Interface mutations in a minibinder against an Acinetobacter NlpC/P60 protein

The target was an NlpC/P60 domain-containing protein from Acinetobacter, with the sequence: MSIDNLLDRTWSNEYTCNEFAIEAWMQITGEDIAKRLQDSLNGQKPFKKLRKQKSPCIVYMTNNDRSSTHVGLFYCDKLLHLTPCGVQFIPLEFMQNHFKEVRFYK

The starting minibinder had the sequence: MKYEEDFERLYTAVKNGRSKKELMRHQDKVALFVSFNLKVFGPLVPKYRKLIKAIEEYKGGNYDKVLEAGEELYAAFLKFKAENN

The predicted pose of the binder on its target:
Amino acid sequence: MSIDNLLDRTWSNEYTCNEFAIEAWMQITGEDIAKRLQDSLNGQKPFKKLRKQKSPCIVYMTNNDRSSTHVGLFYCDKLLHLTPCGVQFIPLEFMQNHFKEVRFYK
Amino acid sequence: MKYEEDFERLYTAVKNGRSKKELMRHQDKVALFVSFNLKVFGPLVPKYRKLIKAIEEYKGGNYDKVLEAGEELYAAFLKFKAENN
């Protein structure tokens, strides 16, 4: 599945990494995960936790000293995510310098 | 690895006219530091977006937009680094 149409999304107060992940997941899989993602962010467990990344899967990235959670998708062996600087489709290991914990879900 | 080095590598790549693929690799690393350190680098976001757009639109030929955007971003980086010591 091509993701080229997603590469121009722009971060705003109404459209962050969460909304991008929902849109990209729908395009890649056909599933609307908006409710499940909201439930997960509220502490419920609507996703199966994976032992390691799979393509595709949801990637949660967190830094305990900030309490913020960043979300993206692992797809075609790369991380697809929206940042304040724009969309990236990059090797997942680039994130290790920016977050203390990375978890995978499906 | 220091974010200063990533900014320098990006600027050097822009100055030297490196390939689009190489430019995107360098800018992706810088964008992560900007994105997750907005207290310091938030004002750089618009200049960074301008550089991304210029690189994406470059198809060979006129490189001036990429060079201008890269120089503007680097100048802004130096100013913020000096102001946040």
């Amino acid at each position: 599945m091509s993701i080229d149409n997603l590469l121009d999304r722009t971060w705003s107060n109404e459209y962050t990494c969460n909304e991008f992940a929902i849109e990209a997941w729908m395009q890649i899989t056909g599933e609307d995960i908006a409710k499940r993602l909201q439930d997960s962010l509220n502490g419920q467990k609507p996703f199966k936790k994976l032992r390691k990344q799979k393509s595709p899967c949801i990637v949660y990235m967190t830094n305990n000293d900030r309490s913020s959670t960043h979300v993206g998708l692992f797809y075609c062996d790369k991380l697809l995510h929206l940042t304040p600087c724009g969309v990236q489709f990059i090797p997942l290991e680039f994130m290790q310098n920016h977050f203390k914990e990375v978890r995978f879900y499906k | 690895m220091k974010y200063e080095e990533d900014f320098e590598r990006l600027y050097t790549a822009v100055k030297n006219g490196r390939s689009k693929k190489e430019l995107m690799r360098h800018q992706d690393k810088v964008a992560l530091f900007v994105s997750f350190n907005l207290k310091v680098f938030g004002p750089l976001v618009p200049k960074y977006r301008k550089l991304i757009k210029a690189i994406e639109e470059y198809k060979g030929g006129n490189y001036d937009k990429v060079l201008e955007a890269g120089e503007e971003l680097y100048a802004a980086f130096l100013k913020f680094k000096a102001e946040n010591n």

All structures described here were predicted, and every change in binding was estimated from them by a computational model rather than measured.

The first step, S35F, replaced a serine in binder helix 2 that lay against target P84 and hydrogen-bonded to T83 and the backbone of C85. By the model, the variant was far less likely to bind than the starting sequence, which remained the parent sequence. No reliable complex was predicted. Phenylalanine lacks the hydroxyl for these bonds and was probably too bulky to sit so close to the target loop.

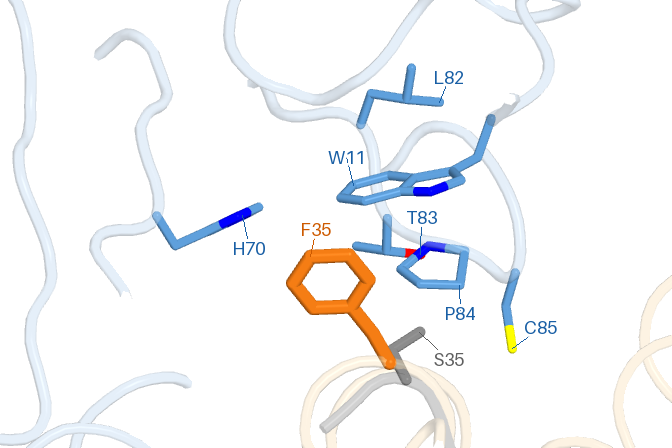
S35F overlaid on the parent pose, with the old side chain gray, the new one orange, and target residues, including T83, P84 and C85, blue. These views use one predicted model apiece and draw its polar contacts as dashes; some don't hold up in repeat predictions, and the text doesn't count them.

F33L+F36S changed two aromatic residues of helix 2: F33 touched target H98, while F36 sat among H70, M95, H98 and F99. Predicted binding became much less likely, and the binder could not be placed with confidence. Loss of the extensively packed F36 ring was a plausible cause, although this step did not separate the mutations.

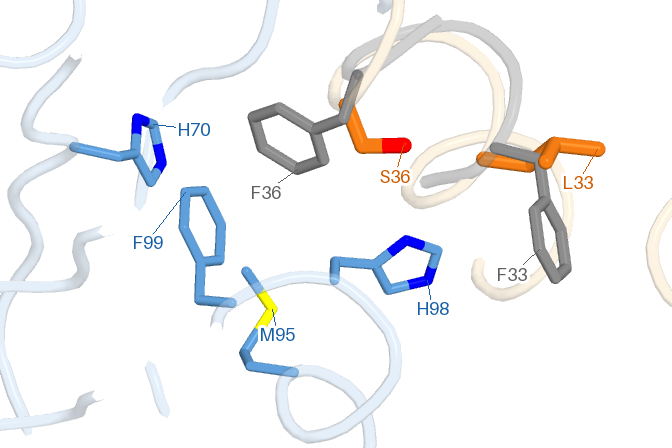
F33L+F36S overlaid on the parent pose beside target H70, M95, H98 and F99.

D28E lengthened a helix 2 aspartate that rested on target I90 and hydrogen-bonded through its own backbone to Q88. The model judged this variant less likely to bind. Glutamate kept both interactions, but binder V45 lost contact with target C85, suggesting that the longer side chain shifted the binder.

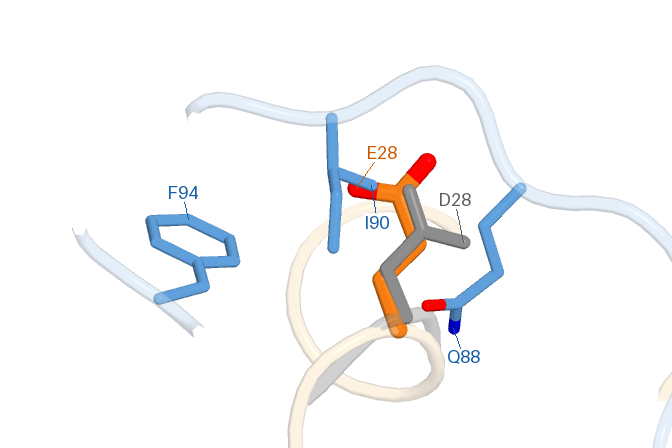
D28E with target Q88, I90 and F94.

F36Y added a hydroxyl to the ring lying among target H70, M95, H98 and F99. The variant was computed to be far less likely to bind and had no dependable bound arrangement. The site may have lacked either room or a hydrogen-bond partner for the hydroxyl.

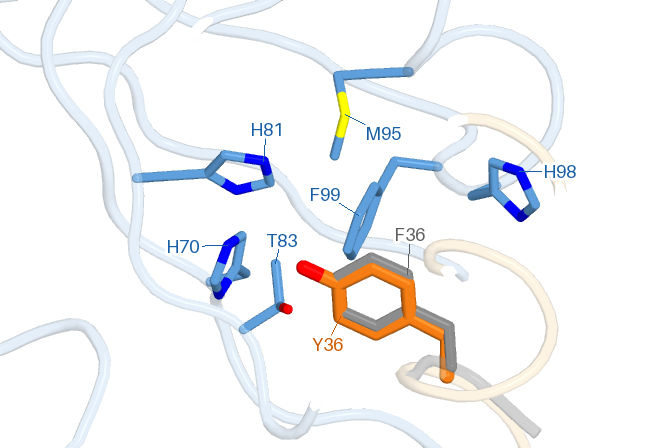
F36Y among target H70, H81, T83, M95, H98 and F99.

F36L exchanged the same ring for a smaller, branched hydrophobic side chain. Binding was much less likely in the model, which again left the binder's placement uncertain. Leucine presumably could not fill the space occupied by the flat ring.

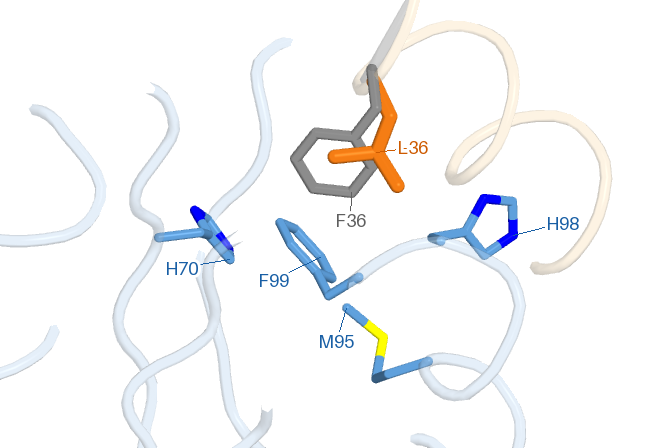
F36L with target H70, M95, H98 and F99.

F36M presented a flexible side chain to the same target residues. The model rated it far less likely to bind and produced no trustworthy complex. Together, the variants at position 36 suggested a site that required the shape of phenylalanine as well as its hydrophobicity.

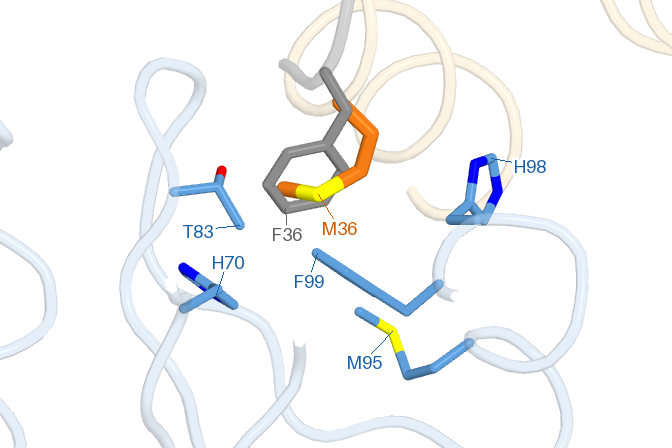
F36M with target H70, T83, M95, H98 and F99.

In helix 3, Y48A truncated a tyrosine that leaned on target C85. This made the binder far more likely to bind, by the model, and the variant became the parent sequence. Alanine still touched C85, and binder R49 and I52 now reached it too. The tyrosine had probably held helix 3 away from the target loop, so that a smaller residue let its neighbors approach.

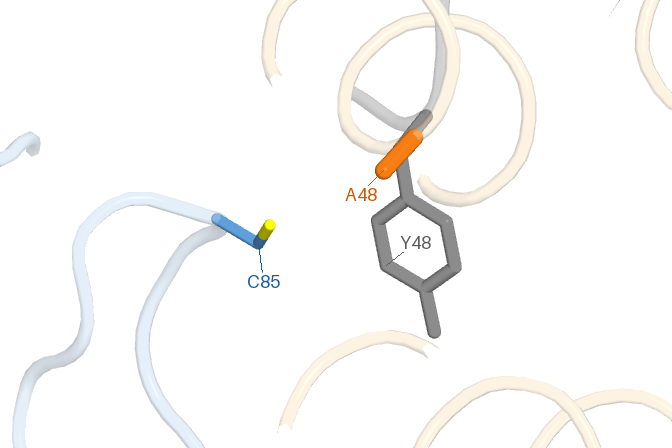
Y48A beside target C85.

K29R+V34Y altered helix 2 where K29 met target F94 and V34 met target C85. Relative to the new parent sequence, the pair was predicted to be much less likely to bind. Both new residues kept those partners, but binder L32 parted from target Q88, binder F36 parted from target H98, and binder S35 lost its hydrogen bond to the C85 backbone. Added bulk at either position may have displaced the helix.

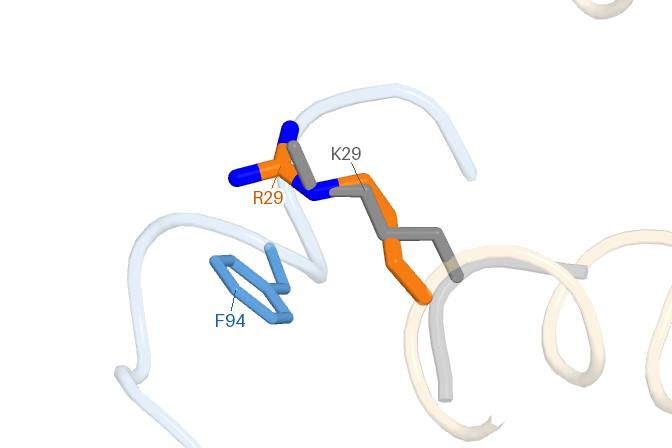
K29R, from the K29R+V34Y variant, against target F94.

L32N put a polar amide in place of a helix 2 leucine that contacted target Q88, I90, F94, M95 and H98. The modelled likelihood of binding fell. Asparagine hydrogen-bonded to Q88 and still touched H98, and binder D28 gained contact with target F94. These interactions apparently did not compensate for the leucine's hydrophobic packing against I90, F94 and M95.

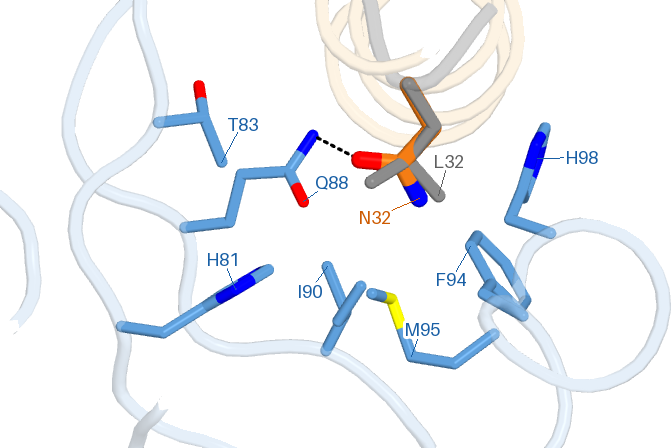
L32N with target residues including Q88, I90, F94, M95 and H98.

F33I+I52L changed a residue on each contacting helix, F33 against target H98 and I52 against target C85. The model found the variant more likely to bind, and both mutations were carried forward. I33 only grazed H98, whereas L52 settled against target G86. Leucine may have fitted this loop better, and the F33 ring appeared dispensable, but the gain could not be assigned to either mutation alone.

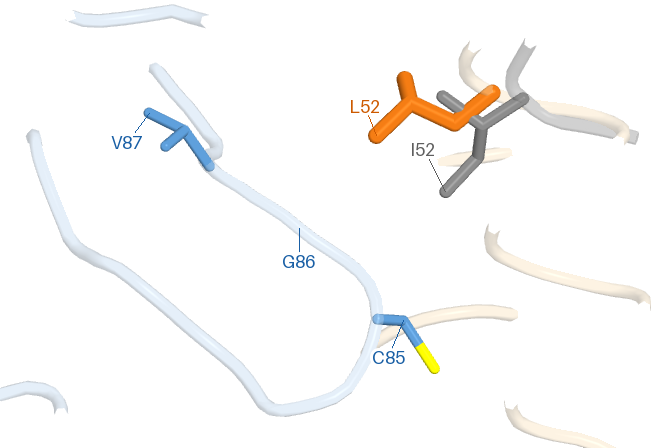
I52L, from the F33I+I52L variant, with target C85, G86 and V87.

E56W replaced a helix 3 glutamate that scarcely reached target L7. By the model, the variant was about as likely to bind as the parent sequence, and it was not retained. Tryptophan did pack against L7, but hydrophobic contact at this edge of the interface seemed to add little.

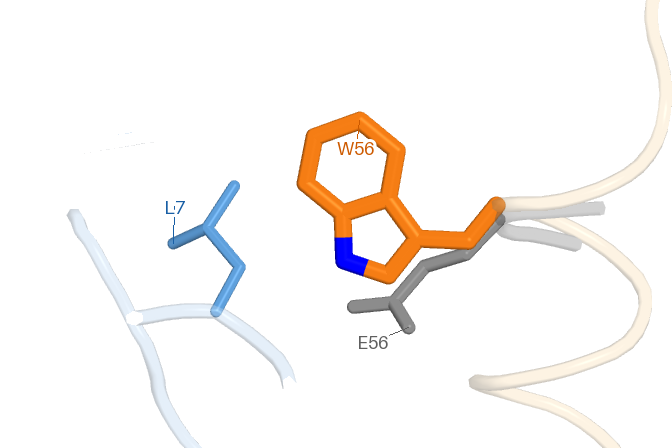
E56W beside target L7.

K29Y+I33S substituted the lysine lying on target F94 and the isoleucine at the fringe of target H98. This combination was less likely to bind, according to the model. Y29 stayed on F94, S33 remained marginal to H98, and binder D28 gained a hydrogen bond to target Q88. The contacts did not explain the decline.

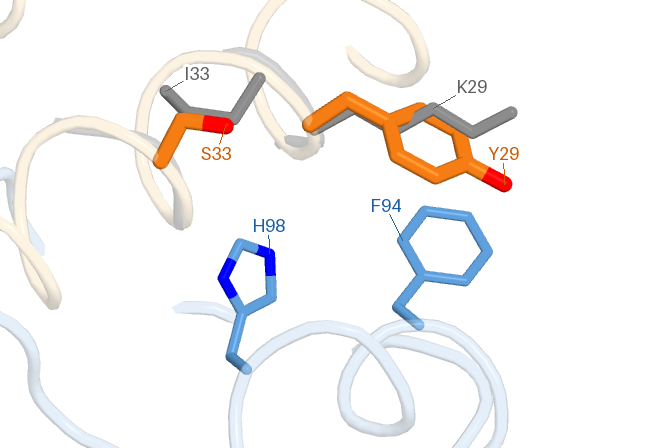
K29Y+I33S with target F94 and H98.

R25S+D28L removed two charges from helix 2, where R25 lay along target F94, and D28 touched target Q88 and I90 while bonding to Q88 through its backbone. Binding was predicted to be less likely. Leucine preserved the aspartate's contacts, but serine made no lasting contact with the target. Reduced coverage of F94 was a possible cause, although an effect of D28L could not be excluded.

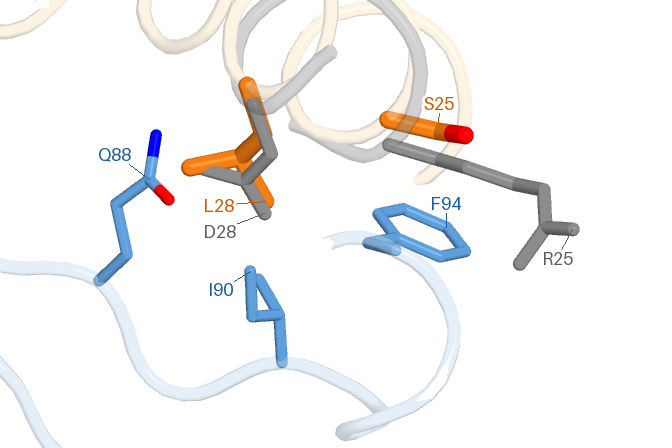
R25S+D28L with target Q88, I90 and F94.

E56R reversed the charge of the glutamate that brushed target L7. The resulting binder was more likely to bind in the model and became the parent sequence. Arginine packed against L7 and hydrogen-bonded to the backbones of target L7 and V87. Because tryptophan had reached L7 without benefit, the gain probably came from these bonds, which a long side chain tipped with donors is well suited to form.

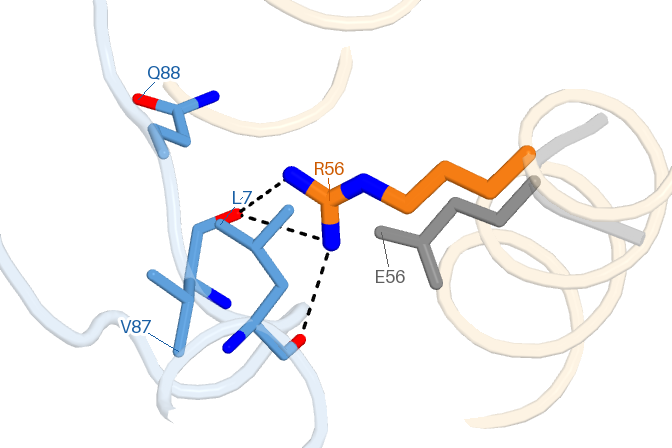
E56R with target L7, V87 and Q88.

R49L replaced a helix 3 arginine that touched target C85 and hydrogen-bonded to the backbones of W11 and P84. The computed likelihood of binding was essentially unchanged, and the parent sequence was kept. Leucine retained only the C85 contact, while binder A31, V45 and L52 lost contact with target C85, P84 and G86, respectively. Why these losses cost so little was not evident from the contacts.

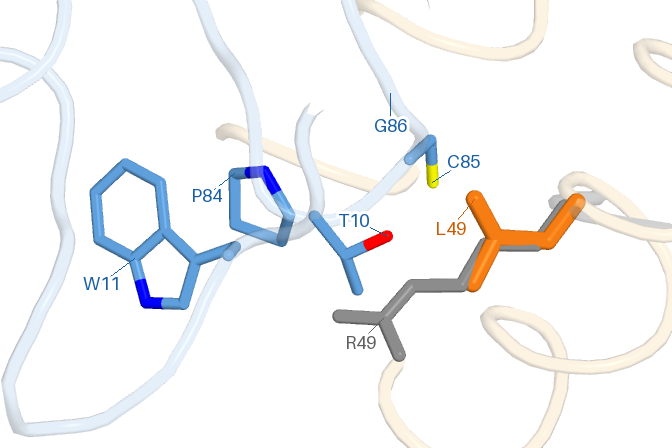
R49L with target T10, W11, P84, C85 and G86.

R25S+L32Y shortened the arginine on target F94 and enlarged the leucine among target Q88, I90, F94, M95 and H98. The model considered this variant far less likely to bind. S25 made no stable contact, and Y32 kept F94, M95 and H98 but traded Q88 and I90 for F99. Binder F36 gained target T83 and lost M95, and binder D28 no longer packed against target Q88. The tyrosine may have crowded the hydrophobic patch, although neither mutation was tested alone.

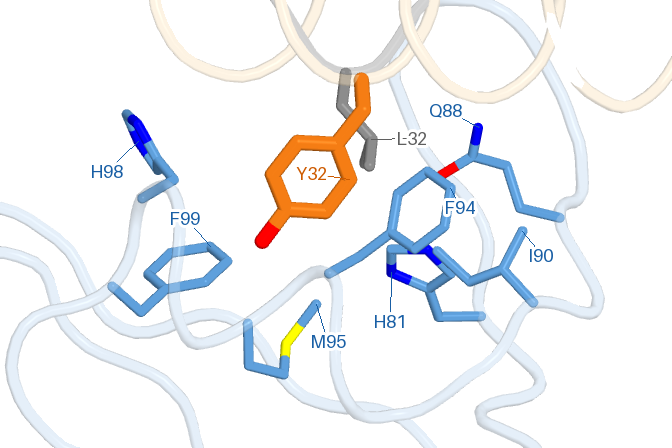
L32Y, from the R25S+L32Y variant, with target residues including F94, M95, H98 and F99.

The best design of the series carried F33I+Y48A+I52L+E56R. By the model, it was far more likely to bind than the starting minibinder, and its interface was predicted with confidence. Its sequence was: MKYEEDFERLYTAVKNGRSKKELMRHQDKVALIVSFNLKVFGPLVPKARKLLKAIREYKGGNYDKVLEAGEELYAAFLKFKAENN

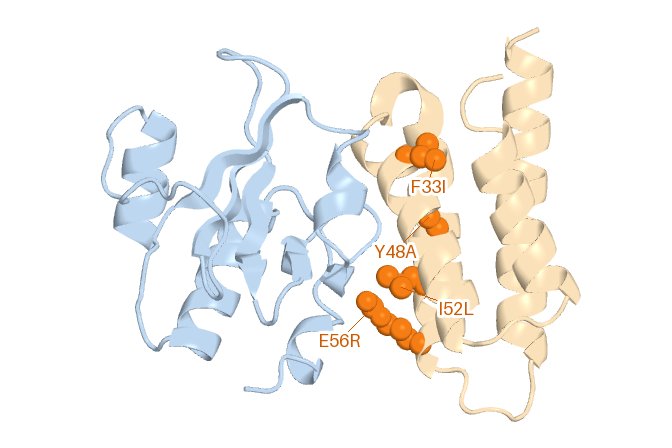
The final complex, with the target pale blue, the binder pale orange and the side chains that differ from the start as orange spheres.

Overall, the predictions favored a binder anchored by helix 2, with leucine at position 32 on target I90, F94 and M95, phenylalanine at 36 among target H70, H81, M95, H98 and F99, and serine at 35 hydrogen-bonded to target T83 and C85. On helix 3, they favored a small residue at 48 beside target C85 and an arginine at 56 able to reach the target backbone. Isoleucine at 33 and leucine at 52 were favored as a pair, and position 49 tolerated either arginine or leucine. The predictions argued against bulky rings at 35 and 48, asparagine at 32, glutamate at 28 and every replacement tried for F36. They also favored retaining binder R25, K29 and V34, although that evidence came only from paired mutations.